Designing a minibinder for a greasy groove with a charged rim: an annotated walk-through

The target is an ABM domain-containing protein from Sordariomycetes, and the binder is a minibinder of 76 residues. The chemical problem is a mixed surface. Oily side chains from the target's helices and strands form a nonpolar patch, while charged and polar side chains sit close around it. A binder must cover the first without leaving the second unsatisfied. Every structure and every outcome below is computed, not measured, so experiments could disagree.

Target sequence: MSASKPELAFQVTIHLAPEDVDKFLEISRPAFERIKSEPGLTFFELYRSPEDPGALSWSEKWTESIEYILQEHVNKDYMKEYLAATEPMFTKPREVKFLNPIGPPFYYQKA
Starting binder sequence: SEEELKREITKLFVRAMQSPEGFRELLERYGSLSPEQQEIARKQLRFLYNSYLLFMKQPDAPGRVAIKRAFLPDDQ

Predicted starting complex, target first:
């Protein structure tokens, strides 16, 4: 039985022109596929805002620390390519929050 | 050790980006370092600052501006 490890979560919000959302998803797809290969990534999901059609958000959970994200992850080639390709599409700066999951009983996912 | 200092500075950098209290902790710890250790800390802070810009790109984040002014004076 493996011991529970503190997880890092971060939440991202980006702001696009509404007509660019599909283009963003196409351009970013290789990065979101590649990131699934990272041993430390345990979860991600993208969301679209019903009240702001150009706003996209997503959550990620990692077994790595914020230190790893800033020191290693964002400096990987595929991450740099993703950031460079998508950043010109943003109408506002990217918003990111680094969070720690509180853990049980404040986590639940139905099978 | 230098690696231990870098890890500590990285944790303080993150806290400084999140709150004024975190920034004060970074200043306090930095002020307690020898001049040689301060040089190590500044190099690490510059690396972290650049990584933060790649990922966050929040030009007006108060912690970002404060760290740049306090530790990275020749960035402009």
């Amino acid at each position: 039985m493996s011991a529970s490890k503190p997880e890092l979560a971060f939440q991202v919000t980006i702001h696009l022109a509404p007509e660019d959302v599909d283009k963003f998803l196409e351009i970013s797809r290789p990065a979101f596929e590649r990131i699934k290969s990272e041993p430390g990534l345990t979860f991600f999901e993208l969301y679209r805002s019903p009240e702001d059609p150009g706003a996209l958000s997503w959550s990620e959970k990692w077994t790595e620390s914020i230190e790893y994200i800033l020191q290693e992850h964002v400096n990987k080639d595929y991450m740099k390519e993703y950031l460079a390709a998508t950043e010109p599409m943003f109408t506002k700066p990217r918003e990111v929050k680094f969070l720690n999951p509180i853990g049980p009983p404040f986590y639940y996912q139905k099978a | 050790s230098e690696e231990e200092l870098k890890r500590e500075i990285t944790k303080l950098f993150v806290r400084a980006m999140q709150s004024p209290e975190g920034f004060r902790e970074l200043l306090e710890r930095y002020g307690s370092l020898s001049p040689e250790q301060q040089e190590i800390a500044r190099k690490q802070l510059r690396f972290l600052y650049n990584s933060y810009l790649l990922f966050m790109k929040q030009p007006d984040a108060p912690g970002r501006v404060a760290i740049k002014r306090a530790f990275l004076p020749d960035d402009q």

On the target, the nonpolar patch comprises Phe10, Ile66, Ile69, Leu70, Val74, Val96 and Phe98. Around it lie Glu67, Gln71, Asn75, Lys80, Glu87 and Arg94. The binder meets this surface with helix 1 and helix 3, plus the loop that follows helix 3. Each candidate below is compared with the incumbent, the best design so far.

1. The first candidate carries Leu54 to Asp. Leu54 sits on the binder's helix 3 and packs against the target's Lys80. The thing to know about Leu54 to Asp is that it is predicted to weaken the interaction with the target, so the starting design remains the incumbent. The model no longer settles on a trustworthy pose, so Asp54 has no reliable contacts to describe. A likely reason is that a small charged side chain cannot replace the nonpolar surface of Leu, even with a positively charged Lys nearby.

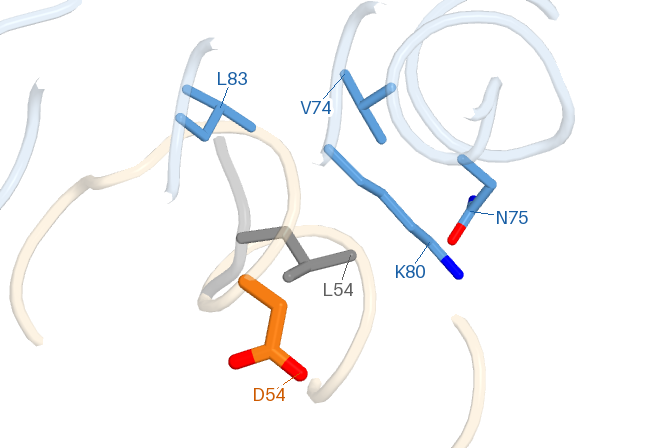
Leu54 to Asp, with the old side chain in gray, the new one in orange and the target's Val74, Asn75, Lys80 and Leu83 in blue; the variant is laid onto the earlier design's pose. Here and below, any dashes link polar atoms that lie close in one sampled model; some don't hold up in repeat predictions, and the text doesn't count them.

2. The next candidate carries Val14 to Met. Val14, on the binder's helix 1, packs against the target's Ile66. The model suggests that Val14 to Met leaves affinity for the target lower than before, and the incumbent stays. The pose again becomes unreliable. Both side chains are nonpolar, so the difference probably lies in size: Met is longer than Val and may not fit where Val did.

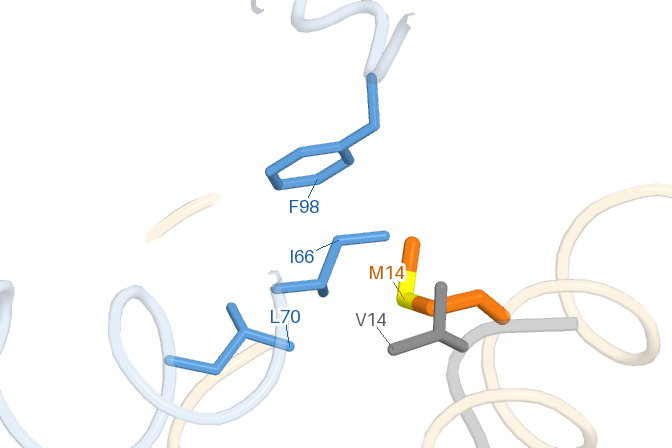
Val14 to Met, shown with the target's Ile66, Leu70 and Phe98.

3. This candidate carries Gln18 to Arg. Gln18 lies further along the binder's helix 1 and makes only slight contact with the target's Ile66 and Phe98. The Gln18 to Arg variant, set against the incumbent, is predicted to be a stronger binder of the target, and it becomes the new incumbent. Arg18 itself touches only Ile66, and lightly, so its own contacts do not explain the gain. Elsewhere, the backbone of the binder's Leu54 now hydrogen-bonds to the target's Arg94, which may contribute.

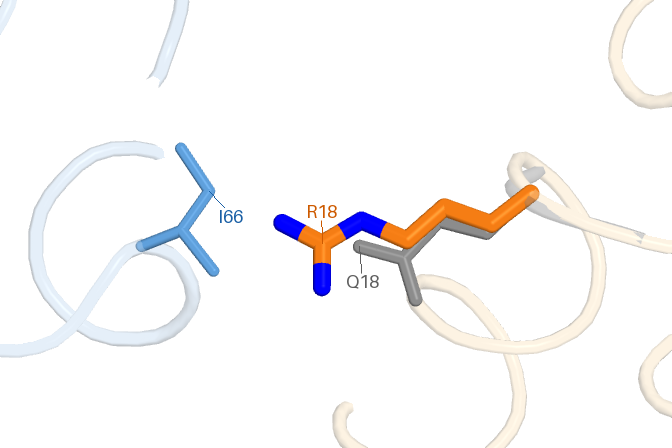
Gln18 to Arg beside the target's Ile66, with the old binder laid onto the new pose.

4. Here the mutation is Lys11 to Tyr. Lys11, on the binder's helix 1, lightly touches the target's Glu67. The Lys11 to Tyr change is predicted to hurt binding, and the incumbent is kept. Tyr11 still brushes Glu67, so the contact survives in name. What disappears is the positive charge beside a negative one, and losing that attraction is a plausible cause.

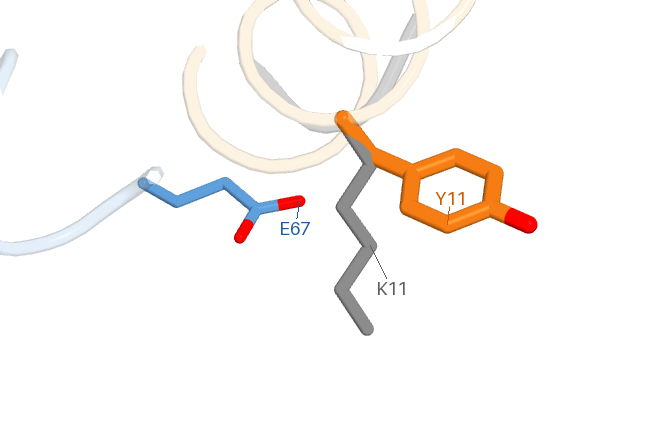
Lys11 to Tyr, shown with the target's Glu67.

5. This candidate makes two neighboring mutations on the binder's helix 3, Phe55 to Leu and Met56 to Ala. Phe55 packs against the target's Phe10, Ile69, Val74, Val96 and Phe98; Met56 packs against Val96 and Phe98. Scored against the incumbent, the double variant is judged the better binder by the model, and it is carried forward. Leu55 keeps Phe10, Val74 and Phe98, Ala56 keeps Val96, and the binder's Leu54 now packs against Val74. Smaller nonpolar side chains may suit this crowded patch better, though the pair cannot tell us which mutation matters.

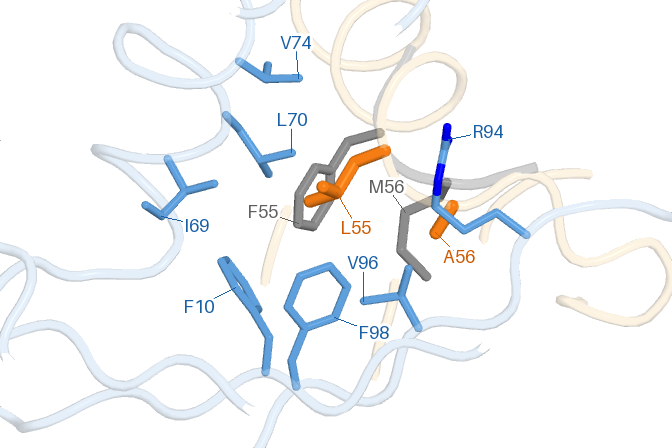
Phe55 to Leu and Met56 to Ala, among the target's Phe10, Ile69, Leu70, Val74, Arg94, Val96 and Phe98.

6. Two more helix 3 positions change together: Phe47 to Ser and Leu55 to Glu. Phe47 packs against the target's Gln71 and Asn75, while Leu55 packs against Phe10, Val74 and Phe98. With both mutations, the binder likely ranks far below the incumbent, which stays in place. Neither new side chain has a dependable modelled position. Both swaps remove nonpolar surface, and Glu55 would also put a charge against an oily patch, which probably costs a good deal; their shares cannot be separated.

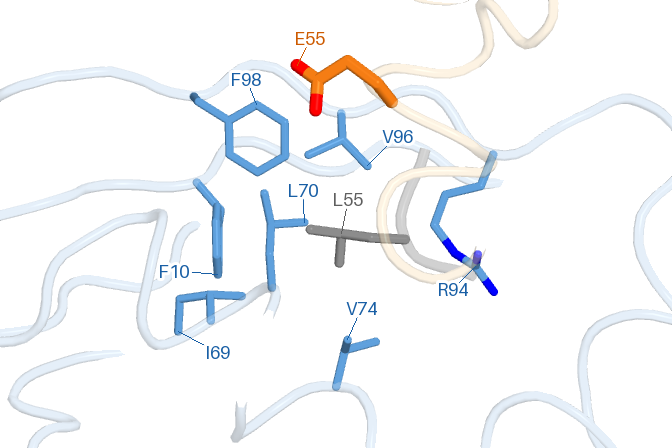
Leu55 to Glu, laid onto the earlier design's pose, with the target's Phe10, Ile69, Leu70, Val74, Arg94, Val96 and Phe98.

7. The mutation is Tyr52 to Met, on the binder's helix 3. Tyr52 packs against the target's Leu70 and Phe98. The thing to know about Tyr52 to Met is that it is predicted to leave the interaction with the target about as it was, and the incumbent is retained. Met52 only grazes Leu70, and the binder's Gln58 loses a hydrogen bond to the backbone of Val96. The contacts look poorer, yet the prediction hardly moves, and they do not say why.

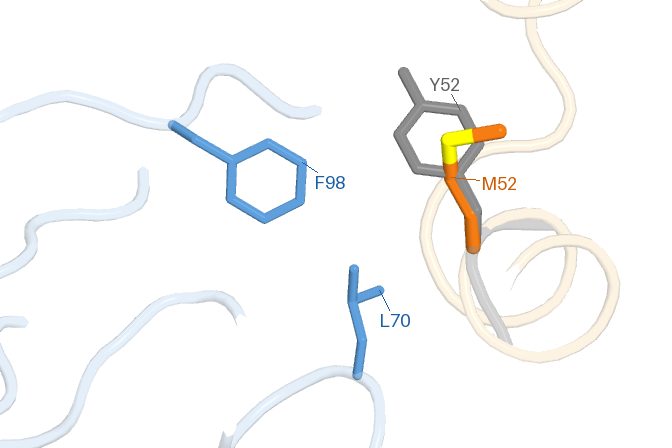
Tyr52 to Met, shown with the target's Leu70 and Phe98.

8. This candidate combines Lys11 to Glu with Leu55 to Met. Lys11 lightly touches the target's Glu67; Leu55 packs against Phe10, Val74 and Phe98. The model suggests that the pair leaves affinity for the target far lower than before, so the incumbent stands. No reliable pose emerges. Glu11 would place negative charge near the negative Glu67, a likely source of repulsion, but the part played by Met55 remains unknown.

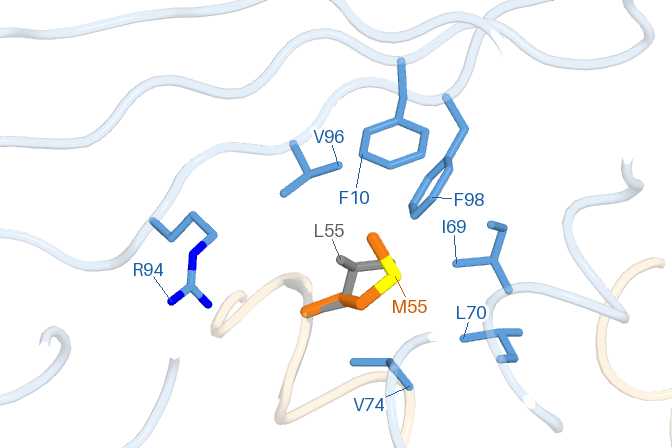
Leu55 to Met, among the target's Phe10, Ile69, Leu70, Val74, Arg94, Val96 and Phe98.

9. Here Ser51 to Tyr joins Leu54 to Gln, both on the binder's helix 3. Ser51 packs against the target's Leu70, and its side chain hydrogen-bonds to that residue's backbone and to Asn75. Leu54 packs against Val74, and its backbone hydrogen-bonds to Arg94. The double variant, set against the incumbent, is predicted to be a much weaker binder of the target, and it is set aside. The model gives no pose worth reading in detail. Tyr is far bulkier than Ser, and Gln is more polar than Leu; either change could be to blame.

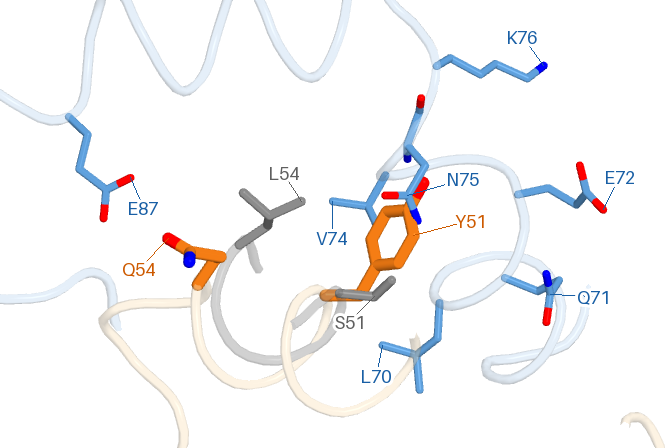
Ser51 to Tyr and Leu54 to Gln, laid onto the earlier design's pose, with the target's Leu70, Gln71, Glu72, Val74, Asn75, Lys76 and Glu87.

10. The pair is now Gln44 to Met and Leu55 to Met, again on helix 3 of the binder. Gln44 hydrogen-bonds to the target's Gln71, and Leu55 packs against Phe10, Val74 and Phe98. Together these changes are predicted to hurt binding badly, and the incumbent is unchanged. The pose is once more unreliable. Met44 cannot replace the side-chain hydrogen bond of Gln44, which may be part of the cost, but Met55 is present too.

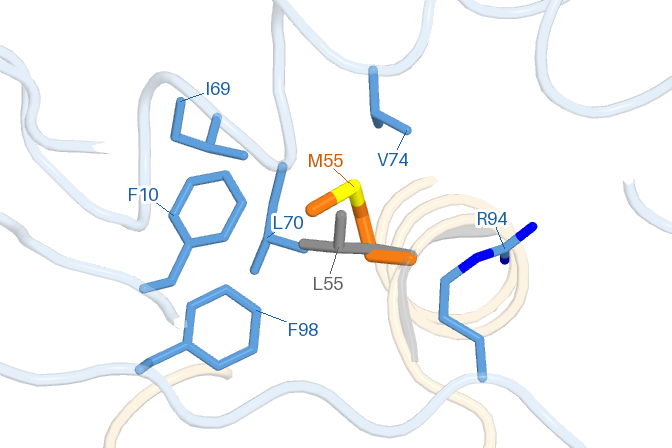
Leu55 to Met, shown with the target's Phe10, Ile69, Leu70, Val74, Arg94 and Phe98.

11. This candidate carries Lys57 to Gly and Arg64 to Ile. Lys57, in the loop after the binder's helix 3, packs against the target's Glu87 and forms a salt bridge with it. Arg64, on helix 4, has no steady contact with the target. Scored against the incumbent, the double variant is judged far better by the model and becomes the new incumbent. Gly57 merely grazes Glu87 and Arg94, and Ile64 still touches nothing steadily. Met17 now packs against Phe98, Leu55 against Ile69, and Gln58 against Pro93, while Tyr52 loses Leu70, Leu54 loses Val74 and Ala56 loses its packing on Val96. The new packing may outweigh the lost salt bridge, but the contacts do not fully explain so large a gain, nor which mutation drives it.

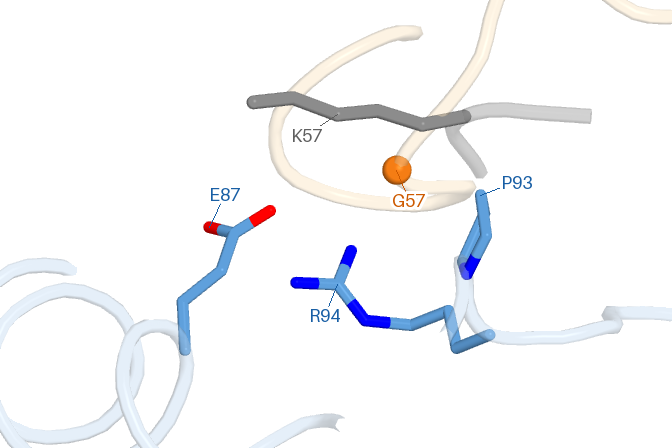
Lys57 to Gly, shown with the target's Glu87, Pro93 and Arg94.

12. The next pair is Lys11 to Glu and Tyr52 to Arg. Lys11 lightly touches the target's Glu67, and Tyr52 packs against Phe98. With both mutations, the binder likely ranks far below the incumbent, which is kept. Neither replacement has a trustworthy modelled contact. Glu11 would again face a like charge, and Arg52 would set a charged group against an aromatic residue in place of a Tyr; the candidate does not separate the two effects.

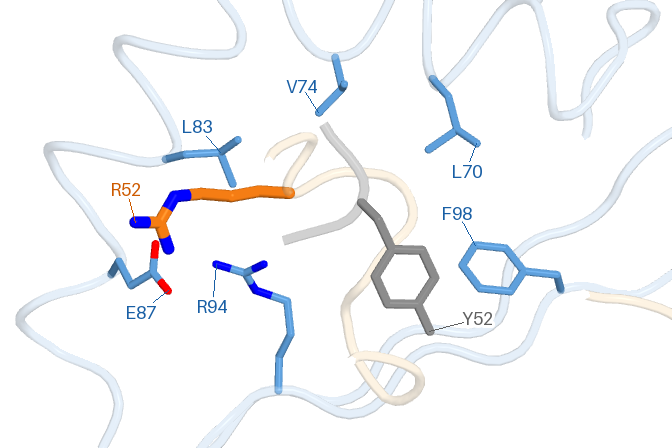
Tyr52 to Arg, laid onto the earlier design's pose, with the target's Leu70, Val74, Leu83, Glu87, Arg94 and Phe98.

13. Two small replacements on helix 3 come together: Ser51 to Ala and Ala56 to Gly. Ser51 packs against the target's Leu70 and hydrogen-bonds to its backbone and to Asn75; Ala56 lightly touches Arg94 and Val96. The thing to know about this pair is that it is predicted to weaken the interaction with the target severely, so the incumbent holds. Ala51 still packs against Leu70 but loses both hydrogen bonds, a plausible cost. Gly56 gains a backbone-to-backbone hydrogen bond with Val96, Thr10 gains one to Gln71, and Leu48 and Leu54 pack on Leu70 and Val74. Against that, Met17 loses Phe98 and Gln58 loses Pro93.

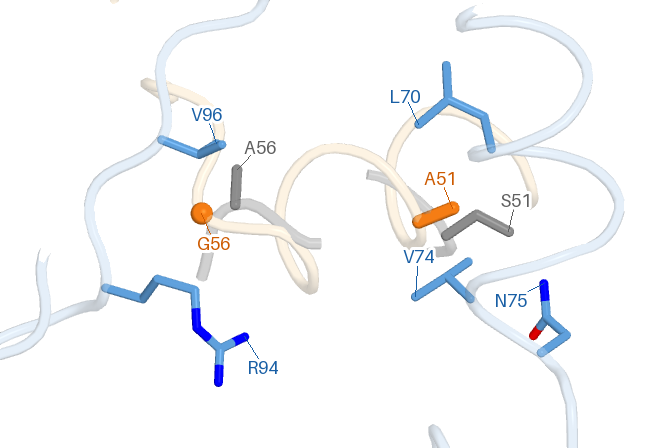
Ser51 to Ala and Ala56 to Gly, shown with the target's Leu70, Val74, Asn75, Arg94 and Val96.

14. The mutation is Asn50 to Asp, on the binder's helix 3. Asn50 has no steady contact with the target. The model suggests that Asn50 to Asp leaves affinity for the target about where it was, and the incumbent is retained. Asp50 makes no steady contact either, which fits the small effect. Leu55 and Ala56 gain packing on Val74 and Val96, without a clear benefit.

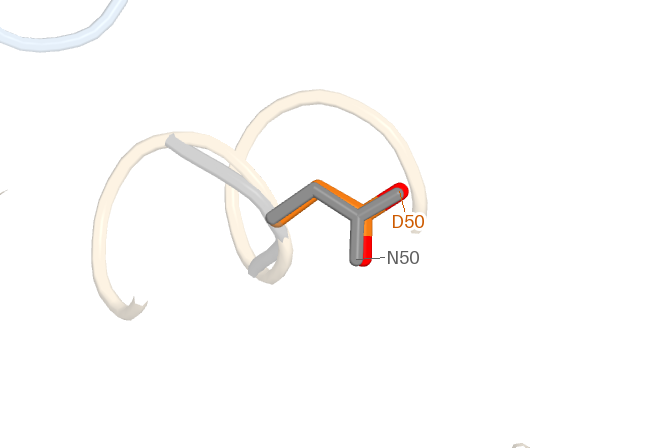
Asn50 to Asp, with no target residue close enough to be drawn.

15. This candidate carries Ala56 to Gly and Gln58 to Met. Ala56 lightly touches the target's Arg94 and Val96. Gln58, in the loop after helix 3, packs against Pro93, and its side chain hydrogen-bonds to the backbone of Arg94. The double variant, set against the incumbent, is predicted to be a weaker binder of the target, and the incumbent stays. Gly56 touches the same two residues, but Met58 has no steady contact. Leu55 gains Val74 while Met17 loses Phe98. Losing the polar side chain of Gln58, and its hydrogen bond, is a reasonable suspect.

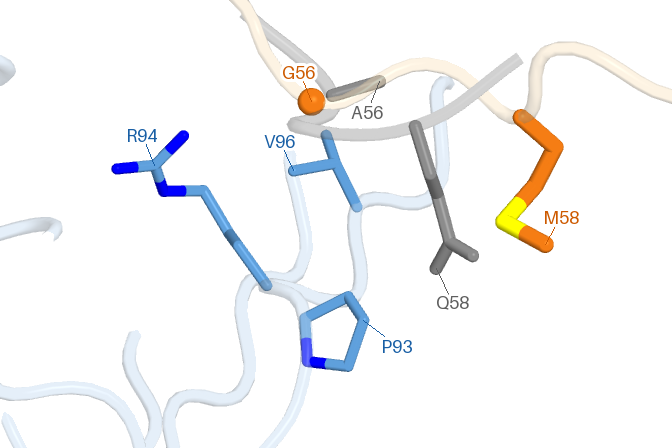
Ala56 to Gly and Gln58 to Met, shown with the target's Pro93, Arg94 and Val96.

16. The pair is Phe47 to His and Leu55 to Phe. Phe47 packs against the target's Gln71 and Asn75. Leu55 packs against Phe10, Ile69 and Phe98, and its backbone hydrogen-bonds to Arg94. Together these changes are predicted to hurt binding badly, and the incumbent remains. His47 only skims Gln71 and Asn75. Phe55 packs widely, adding Val74, but the backbone hydrogen bond is gone; Tyr52 and Gln58 also lose packing, while Leu54 and Ala56 gain some. The more polar His47 and the bulkier Phe55 may each contribute.

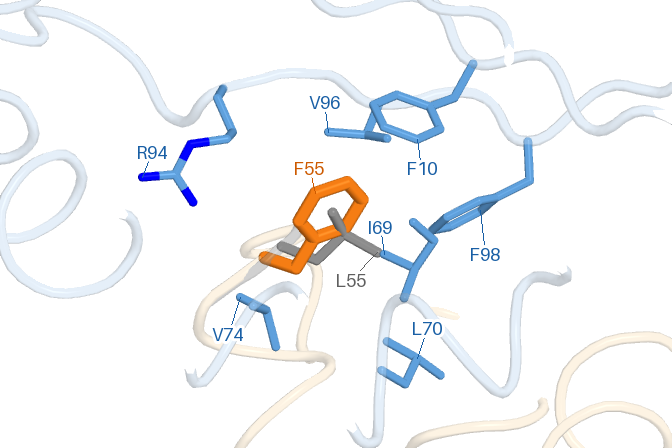
Leu55 to Phe, among the target's Phe10, Ile69, Leu70, Val74, Arg94, Val96 and Phe98.

17. The last candidate pairs Arg18 to Val with Tyr52 to Trp. Arg18 lightly touches the target's Ile66, and Tyr52 packs against Phe98. Scored against the incumbent, the double variant is judged roughly equivalent by the model, so it is not carried forward. Val18 has no steady contact, while Trp52 packs against both Leu70 and Phe98. Leu55 gains Val74 and Met17 loses Phe98. Trp keeps the aromatic character of Tyr, which may help to hold the balance.

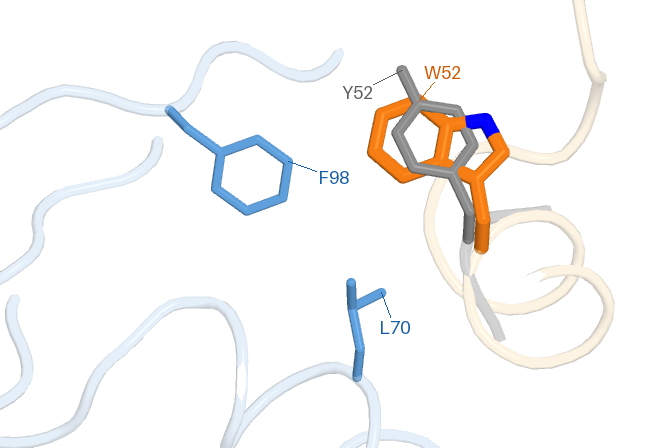
Tyr52 to Trp, shown with the target's Leu70 and Phe98.

The overall best is therefore the candidate from paragraph 11. It differs from the starting design by Gln18 to Arg, Phe55 to Leu, Met56 to Ala, Lys57 to Gly and Arg64 to Ile. It is predicted to bind far better than the start, and its modelled interface is confident.

Final binder sequence: SEEELKREITKLFVRAMRSPEGFRELLERYGSLSPEQQEIARKQLRFLYNSYLLLAGQPDAPGIVAIKRAFLPDDQ

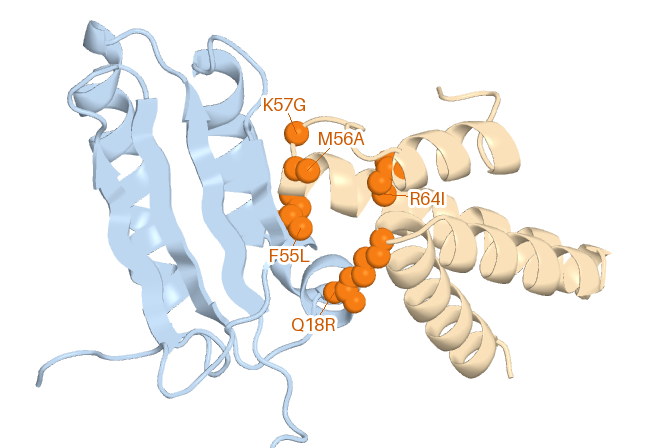
The whole final complex, with the target in pale blue, the binder in pale orange and the side chains that differ from the start as orange spheres.

What does this target want from a binder? The predictions favor a nonpolar helix 3 with a few well-placed polar groups. Position 55 faces the oily patch of Phe10, Ile69 and Phe98, and Leu is the best choice seen there; Glu, Met and Phe all appear in candidates that fare much worse, though always with a partner mutation. Position 54 also favors Leu: Asp alone is predicted to hurt, and Gln appears in a failed pair. Position 47 seems to want the large aromatic Phe, since Ser and His both feature in poor pairs.

Polar contacts matter at the edges. Ser51, Gln44 and Gln58 each hydrogen-bond to the target, and the candidates that replace them are all predicted to be worse, again with partners that blur the blame. On helix 1, Val14 should stay compact, and position 11 favors a positive charge near the target's Glu67.

Other positions are more forgiving. Position 52 accepts Met and, in a pair, Trp, but Arg there accompanies a large predicted loss. Asn50 to Asp changes little. At position 18, Arg improves on Gln, yet Val paired with Trp52 does about as well. Gly at 57 belongs to the most helpful later pair, so the salt bridge to Glu87 appears dispensable, at least alongside Ile64.

The main things to avoid are charge against the nonpolar patch, negative charge near Glu67, and extra bulk where a small side chain already fits. Counting contacts is not enough: some candidates gain several and are still predicted to bind worse.